# Fitting a minibinder to a helical face of the protease Prp

How do you cover a greasy patch of protein while accommodating the polar groups around it? That is the problem posed by this site on the ribosomal processing cysteine protease Prp from Eubacteriales, where helices present methionines, isoleucines and alanines alongside amides and acids.

Target sequence: MRNSRRTVPEIRGIRAVIEKRGETYLGFQTNGHAYFAPSGQDIVCAAVSMISIQTVNAIEALTTSAVTAEVKDGCLTCRLQTDSPEAQLLFKSYELGLNMILQEYGAQYIQIEYREV

The starting binder, with 65 residues and three helices: MREERFMERLADFFIEVFRAIGHEQAIANAKRQRERLVPTSNPDEARIIKKVYDRIIKRLEESAS

Folding the sequences together gives this model.
């Protein structure tokens, strides 16, 4: 008879945290590149990288908003410094892109979490 | 193929986002992002990233004609 004990949850695949206050997007964090699911992880990692970088670049290039972006220990962090309606739309697009990956590949490849800030 | 189908969905996603910024700017941005990401990604990811951006750029250029 197996006796399972609770352990600290392991991150499998990519973990994306979308930071919000109510309905307002304030940023995101992605990590988990160092801990990948088997076969198919390269396409998921590529897609997350493209969606994440596109979001940062588009906010900087196309809106009046300022953002900060930092990569540390395999974790990309993006935080909104000044808001705009265009930046909100771009964060919404980021969320939609991640959900597209989740819909195609499932929770073993990507987990999308929300954090009230 | 599953991966090829998903790469097409991914390209569709980016093209829809890029349409809002004007045709020439969309092409220039896609090329700039490809050049930024491909060299800084591991080889297997870089190959996929390049294929998707090349697909995006080709479709944007074709829609100008």
């Amino acid at each position: 008879m197996r006796n399972s004990r609770r352990t600290v949850p392991e991150i499998r695949g990519i973990r994306a945290v979308i930071e919000k206050r109510g309905e307002t997007y304030l940023g995101f964090q992605t990590n988990g590149h160092a801990y990948f699911a088997p076969s198919g992880q390269d396409i998921v990692c590529a897609a997350v990288s493209m969606i994440s970088i596109q979001t940062v670049n588009a906010i900087e290039a196309l809106t009046t908003s300022a953002v900060t972006a930092e990569v540390k220990d395999g974790c990309l962090t993006c935080r909104l410094q000044t808001d705009s309606p265009e930046a909100q739309l771009l964060f919404k697009s980021y969320e939609l892109g991640l959900n597209m990956i989740l819909q195609e590949y499932g929770a073993q490849y990507i987990q999308i979490e929300y954090r009230e800030v | 193929m599953r991966e090829e189908r998903f790469m097409e969905r991914l390209a569709d996603f980016f093209i829809e986002v890029f349409r809002a910024i004007g045709h020439e700017q969309a092409i220039a941005n896609a090329k700039r992002q490809r050049e930024r990401l491909v060299p800084t990604s591991n080889p297997d990811e870089a190959r996929i990233i390049k294929k998707v951006y090349d697909r995006i750029i080709k479709r944007l250029e074709e829609s100008a004609s």

All structures and binding effects here are computed rather than measured, so they may be mistaken. Each variant is built on the best design so far, the baseline, and compared with it. Mutations are always in the binder, and target residues are labelled as such.

## 1. Leucine 37 to phenylalanine, isoleucine 49 to methionine

Leu37 rests against target Met50 and Ile53, and Ile49 against target Ala46 and Met50. This variant's predicted grip is looser than before. Met49 keeps both partners, but Phe37 loses target Met50, so the ring may fit less well than leucine.

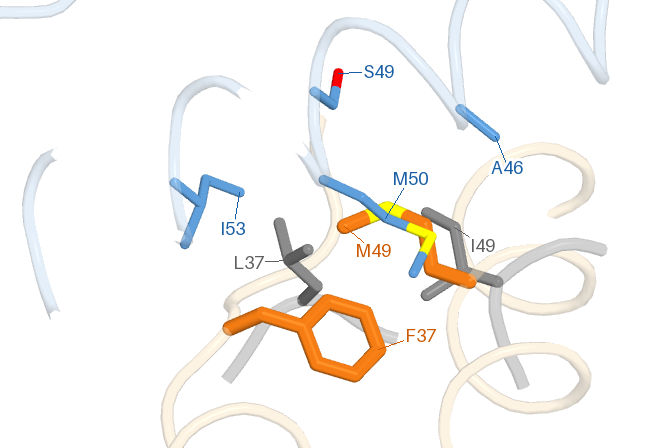
Isoleucine 49 to methionine and leucine 37 to phenylalanine, with old side chains gray, new ones orange, and target Ala46, Ser49, Met50 and Ile53 blue. Throughout, dashed lines are the polar contacts of just the one model drawn; the text counts only contacts that most of the models share.

## 2. Glutamate 3 to lysine, arginine 9 to glycine, isoleucine 48 to threonine

Glu3 touches target Ile43, Arg9 meets target Met100 and forms a salt bridge with target Glu104, and Ile48 covers target Asp42, Ile43 and Ala46. Following these mutations, the modelled complex is far less stable. No reliable binding geometry emerges. Glycine may weaken the first helix while removing the bridge, and threonine offers less hydrophobic surface.

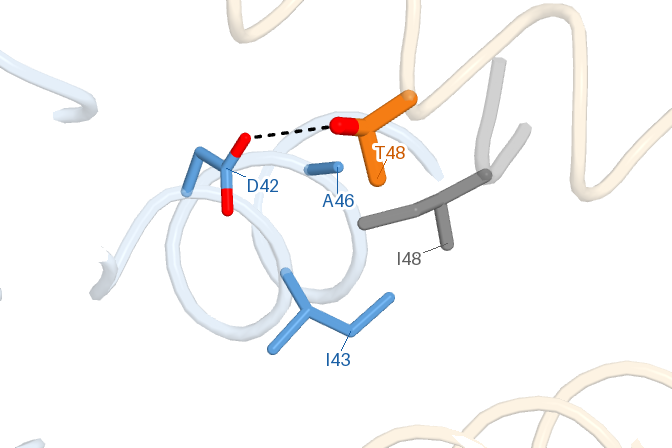
Isoleucine 48 to threonine, beside target Asp42, Ile43 and Ala46.

## 3. Phenylalanine 6 to leucine, tyrosine 53 to phenylalanine

Phe6 sits among target Ile43, Met100, Ile101, Glu104 and Tyr105, while Tyr53 touches target Met50. As a result of the pair, predicted affinity decreases. Phe53 keeps its partner, but Leu6 misses target Met100, and Arg2 loses its salt bridge to target Glu104. Leucine probably underfills the pocket.

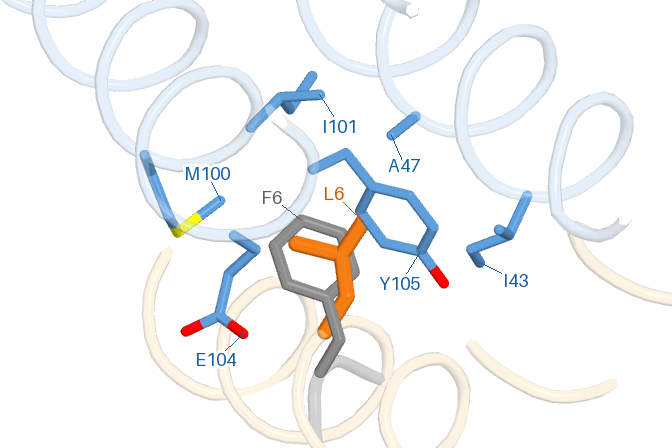
Phenylalanine 6 to leucine, among target Ile43, Met100, Ile101 and Tyr105.

## 4. Leucine 10 to threonine, aspartate 44 to asparagine

Leu10 contacts target Ala47, and Asp44 lies near the like-charged target Asp42. These mutations are expected to lower affinity greatly. The binder cannot be placed with confidence. Since removing a repulsion should do little harm, the shorter, more polar Thr10 is the likelier cause.

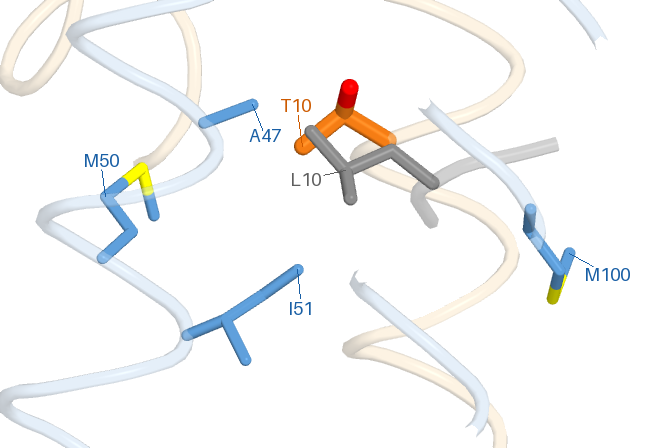
Leucine 10 to threonine, near target Ala47, Met50, Ile51 and Met100.

## 5. Glutamate 3 to aspartate, phenylalanine 6 to glutamine

Both original residues touch target Ile43, with Phe6 also reaching target Met100, Ile101 and Tyr105. According to the prediction, the pair makes the binder much worse at holding the target. There is no dependable structure to inspect, but burying an amide in that largely nonpolar pocket is plausibly costly.

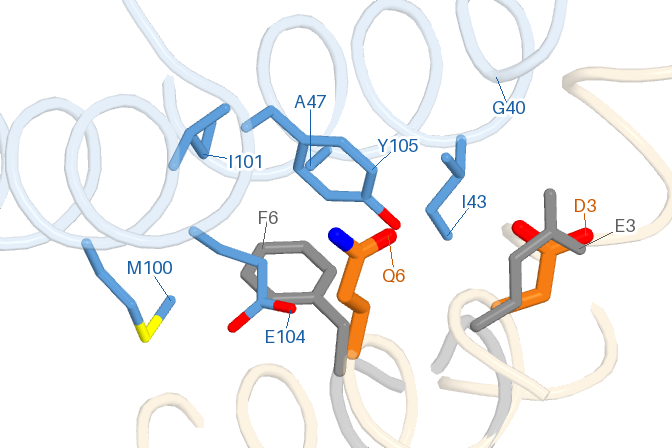
Phenylalanine 6 to glutamine and glutamate 3 to aspartate, laid onto the baseline's pose near target Ile43, Met100 and Tyr105.

## 6. Arginine 2 to glutamate, phenylalanine 6 to tyrosine, phenylalanine 14 to tryptophan

Arg2 pairs with target Glu104, Phe6 fills the adjacent pocket, and Phe14 meets target Met50, Ile51 and Gln54. The variant's computed grip is far looser, and its placement is uncertain. Charge reversal and crowding by two larger rings could each contribute.

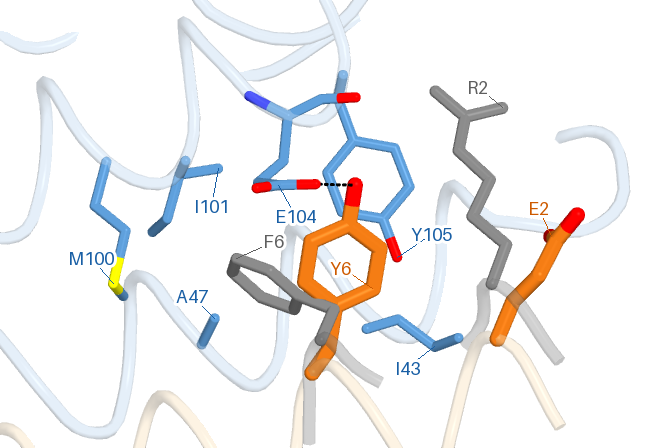
Phenylalanine 6 to tyrosine and arginine 2 to glutamate, near target Ile43, Glu104 and Tyr105.

## 7. Methionine 1 to serine, asparagine 29 to methionine, glutamine 33 to glutamate

Met1 and Asn29 have no lasting contacts, while Gln33 hydrogen-bonds to target Gln54. Following these mutations, the complex is predicted to be more stable, and all three enter the baseline. On the second helix, Met29 reaches target Asn57 and Ala58, Glu33 lies against target Ile53 and Gln54, and Arg36 gains target Ile53. Ser1 stays free. Broader packing may explain the gain, though no single mutation can be credited.

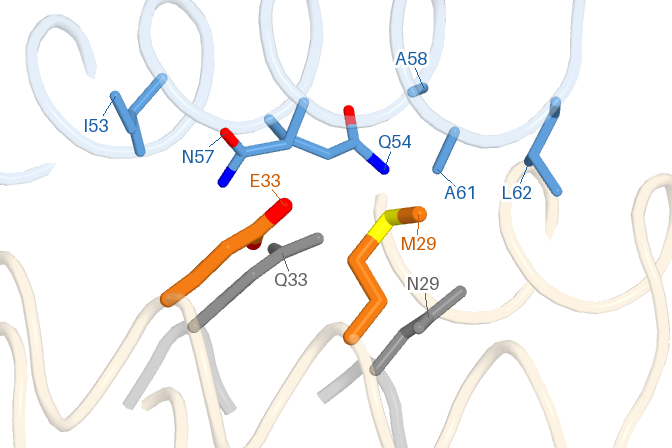
Glutamine 33 to glutamate and asparagine 29 to methionine, facing target Ile53, Gln54, Asn57 and Ala58.

## 8. Alanine 20 to leucine, isoleucine 21 to methionine

Ala20, at the end of the first helix, has no regular partner, and Ile21 in the following loop touches target Leu62. With these mutations, predicted affinity increases, and both are carried forward. Leu20 and Met21 now both contact target Leu62, probably burying it more fully. Phe14 also gains a backbone hydrogen bond to target Gln54.

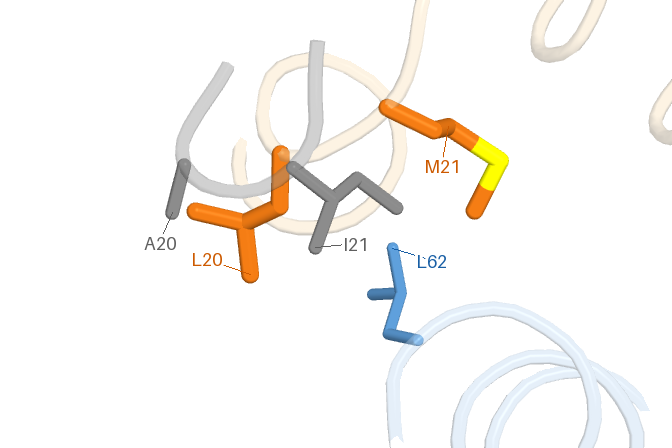
Isoleucine 21 to methionine and alanine 20 to leucine, beside target Leu62.

## 9. Methionine 21 to glutamine, isoleucine 49 to alanine

Met21 touches target Leu62, and Ile49 spans target Ala46 and Met50. The mutations are expected to leave affinity about intact, so the baseline stays. Gln21 retains its partner and Ala49 keeps only target Met50. New contacts, including Glu45 against target Ala46, may compensate.

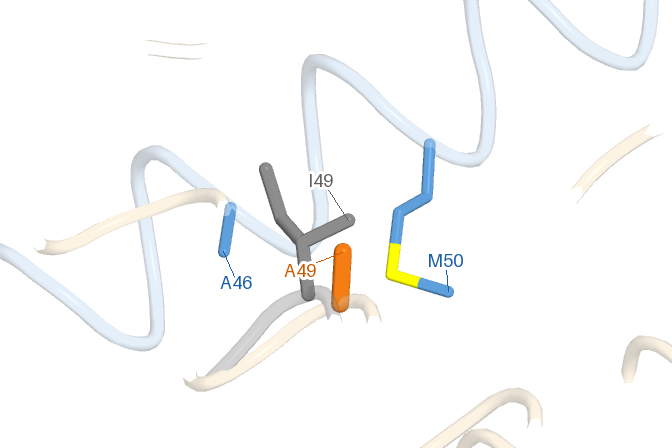
Isoleucine 49 to alanine, beside target Ala46 and Met50.

## 10. Phenylalanine 13 to histidine, aspartate 44 to asparagine, serine 63 to aspartate

Phe13 covers target Ile51, Ser93, Gly97 and Met100, Asp44 abuts target Asp42, and Ser63 is unengaged. According to the prediction, the binder is essentially no better or worse at holding the target, and nothing is kept. His13 retains only target Met100, while Asn44 replaces repulsion with a hydrogen bond to target Asp42. The effects may cancel.

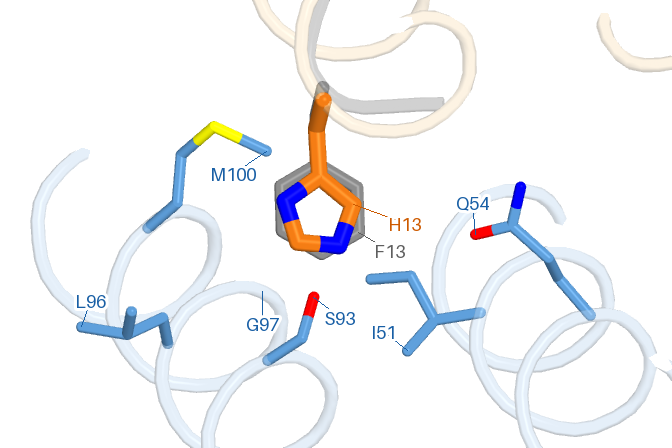
Phenylalanine 13 to histidine, near target Ile51, Ser93, Gly97 and Met100.

## 11. Arginine 36 to lysine, isoleucine 49 to leucine, valine 52 to isoleucine

Arg36 leans on target Ile53, while Ile49 and Val52 share target Met50. This variant's predicted grip is much looser. Lys36 disengages, Leu49 and Ile52 keep their partners, and the first helix loses contacts with target Gln54 and Leu62. Reshaping the third helix's side chains may shift the binder, but the local contacts do not explain so large a loss.

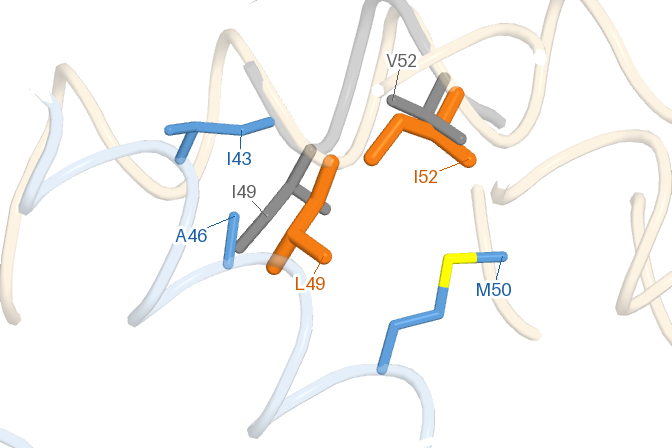
Isoleucine 49 to leucine and valine 52 to isoleucine, near target Ile43, Ala46 and Met50.

## 12. Leucine 10 to valine, methionine 29 to serine, isoleucine 49 to phenylalanine

Leu10 touches target Ala47, Met29 meets target Asn57, and Ile49 covers target Ala46 and Met50. After these mutations, the modelled complex is far less stable. Val10 only grazes target Met50 and Met100, Ser29 loses contact, and Phe49 trades target Ala46 for target Ser49. Two shortened side chains and a bulky ring probably spoil the fit.

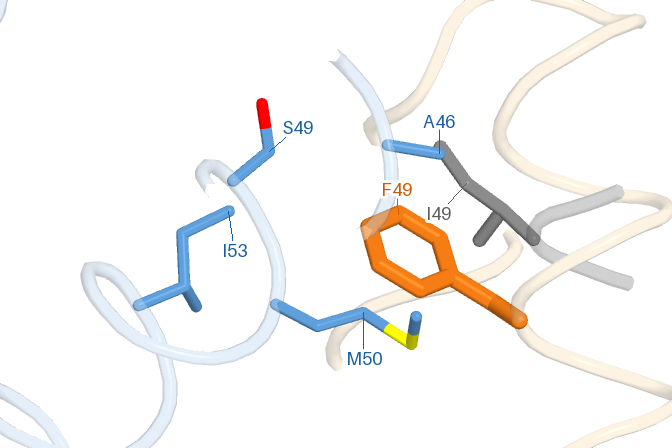
Isoleucine 49 to phenylalanine, near target Ala46, Ser49, Met50 and Ile53.

## 13. Phenylalanine 13 to glutamate, glutamate 33 to proline

Phe13 lies over the patch around target Gly97, and Glu33 touches target Ile53 and hydrogen-bonds to target Asn57. As a result of the pair, computed affinity falls sharply. Glu13 keeps only target Met100, and Pro33 just brushes target Asn57. A charge on a nonpolar patch and a proline within a helix are both plausible causes.

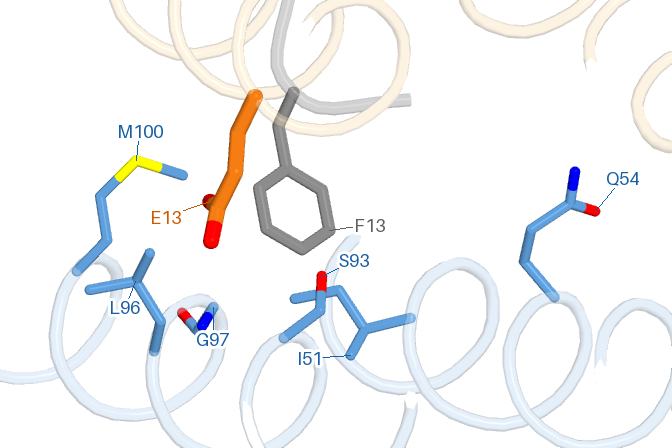
Phenylalanine 13 to glutamate, near target Ile51, Gly97 and Met100.

## 14. Glutamate 3 to lysine, phenylalanine 13 to leucine, aspartate 44 to histidine

Glu3 skims target Ile43 and Tyr105, Phe13 stretches between target Ile51 and Met100, and Asp44 faces target Asp42. These mutations are expected to leave affinity roughly intact and are not adopted. Lys3 forms a salt bridge with target Asp42, His44 rests against that same acid, and Leu13 contacts target Ile51 and Leu96. Better charge matching may offset the lost ring.

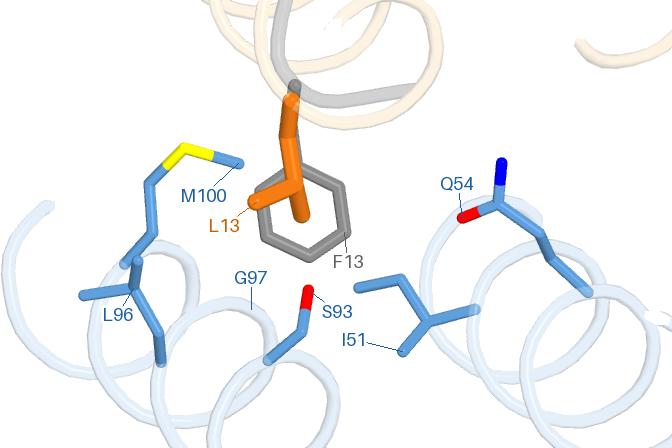
Phenylalanine 13 to leucine, near target Ile51, Leu96 and Met100.

## 15. Phenylalanine 6 to tyrosine, phenylalanine 13 to valine, aspartate 44 to glycine

Both phenylalanines contact target Met100 and its neighbours, and Asp44 adjoins target Asp42. According to the prediction, this set makes the binder far worse at holding the target. Tyr6 meets target Ile43, Ala47 and Tyr105 but loses target Met100, Ile101 and Glu104. Val13 disengages and Gly44 scarcely reaches its partner. Losing the target helix that carries Met100 is the likely problem.

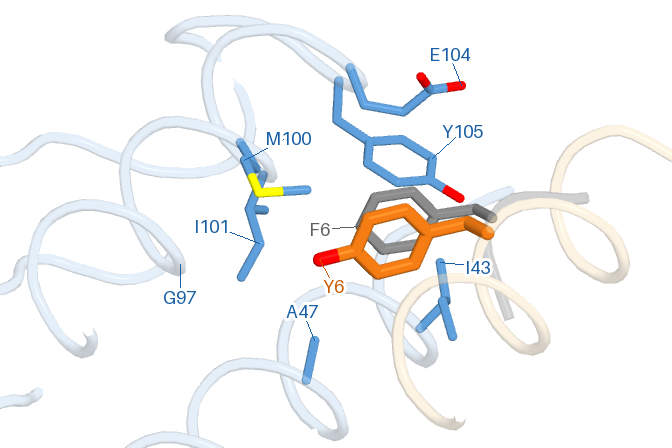
Phenylalanine 6 to tyrosine, among target Ile43, Ala47, Met100 and Tyr105.

## 16. Aspartate 12 to asparagine, phenylalanine 14 to methionine, proline 43 to glutamate

Asp12 and Pro43 have no steady partners, while Phe14 contacts target Met50, Ile51 and Gln54. This variant's predicted grip is tighter, and it becomes the baseline. Met14 gives up target Ile51 but keeps the rest, as Leu10 gains target Met50 and Ile51 and Phe13 gains target Leu96. Flexible methionine may let its neighbours settle closer, although Asn12 and Glu43, still unengaged, could help indirectly.

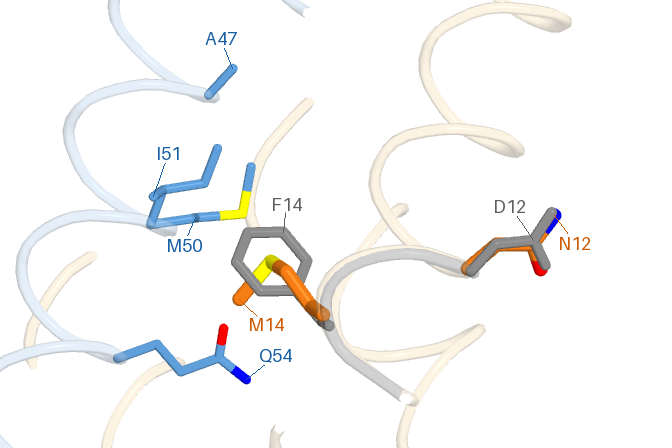
Phenylalanine 14 to methionine and aspartate 12 to asparagine, with target Ala47, Met50, Ile51 and Gln54.

## 17. Glutamate 3 to isoleucine, leucine 10 to tyrosine, glutamate 45 to tyrosine

Glu3 touches target Ile43, Leu10 nestles among target Ala47, Met50 and Ile51, and Glu45 meets target Asp42 and Cys45. Following these mutations, the complex is predicted to be far less stable. No trustworthy arrangement results. Tyr10 may be too large for its space, though the other mutations could share the blame.

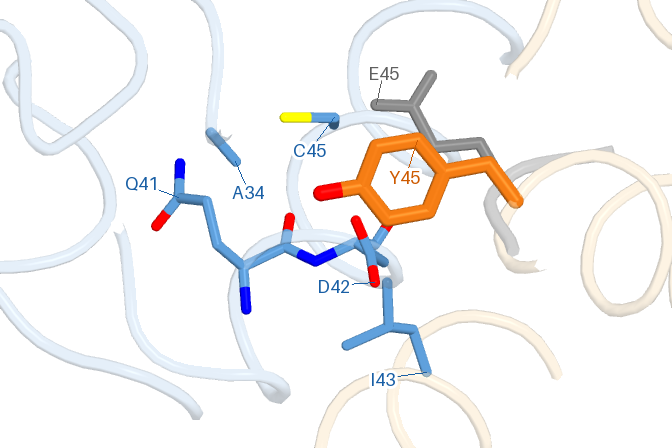
Glutamate 45 to tyrosine, laid onto the baseline's pose near target Asp42, Ile43 and Cys45.

## 18. Leucine 20 to serine, aspartate 44 to glutamate, isoleucine 48 to asparagine

Leu20 contacts target Leu62, Asp44 borders target Asp42, and Ile48 covers target Asp42, Ile43 and Ala46. With these changes, predicted affinity decreases. Ser20 hardly reaches its partner, Glu44 preserves the repulsion, and Asn48 keeps only target Ile43. New hydrogen bonds elsewhere, to target Asp42 and His33, apparently cannot repay the lost hydrophobic packing.

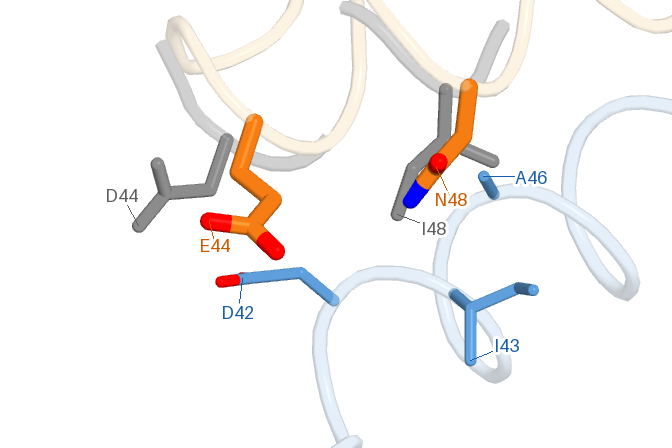
Isoleucine 48 to asparagine and aspartate 44 to glutamate, beside target Asp42, Ile43 and Ala46.

## 19. Glutamine 25 to glutamate, methionine 29 to glutamine, arginine 36 to serine

Gln25 grazes target Ala61, Met29 touches target Asn57, and Arg36 lies on target Ile53. The mutations are expected to leave affinity about where it is, so the baseline stands. Gln29 keeps its partner, while Glu25 and Ser36 make no lasting contact. Arg36 therefore looks dispensable, which points toward positions 49 and 52 for the loss in variant 11.

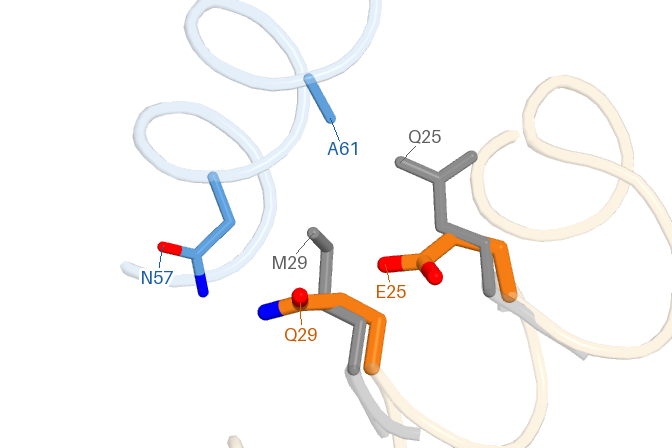
Methionine 29 to glutamine and glutamine 25 to glutamate, near target Asn57 and Ala61.

## What this target wants from a binder

The best design is variant 16, which also carries the mutations of variants 7 and 8. It is predicted to bind far better than the start, with a confidently modelled interface.

Final sequence: SREERFMERLANFMIEVFRLMGHEQAIAMAKRERERLVPTSNEDEARIIKKVYDRIIKRLEESAS

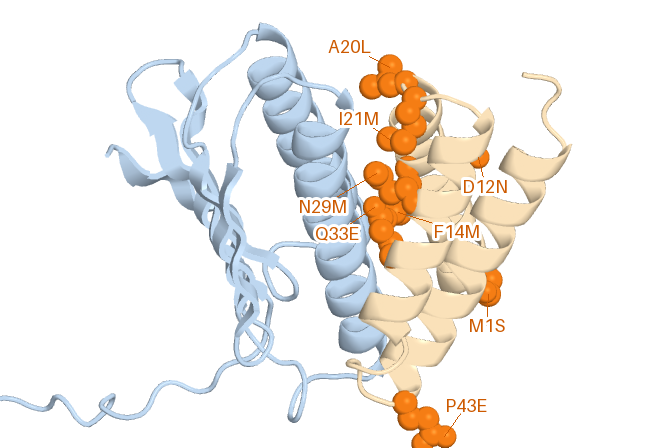
The final complex, with the target pale blue, the binder pale orange, and side chains that differ from the start as orange spheres.

The predictions favor a hydrophobic stripe along the binder's first helix. Phe6 fills the pocket between target Ile43, Met100 and Tyr105, Leu10 fits over target Ala47, and Phe13 covers target Gly97, with the flexible Met14 against target Met50 and Gln54. At one end, Arg2 and Arg9 pair with target Glu104. At the other, Leu20 and Met21 cover target Leu62.

On the other helices, they favor Leu37, Ile49, Val52 and Tyr53 around target Met50, and a nonpolar Ile48 over target Ile43 and Ala46. Longer side chains at 29 and 33 reach the polar edge at target Asn57. Binder acids remain near target Asp42, and no variant that replaces them shows a net predicted gain.

Because the mutations come in groups, rules for single positions are inferences. Position 13 accepts leucine or histidine when potentially compensating changes accompany them, whereas every variant altering Phe6 or Leu10 fares worse. The predictions argue against resizing those two anchors, making position 48 polar, crowding target Met50, removing the arginines beside target Glu104, or putting glycine or proline into the contacting helices.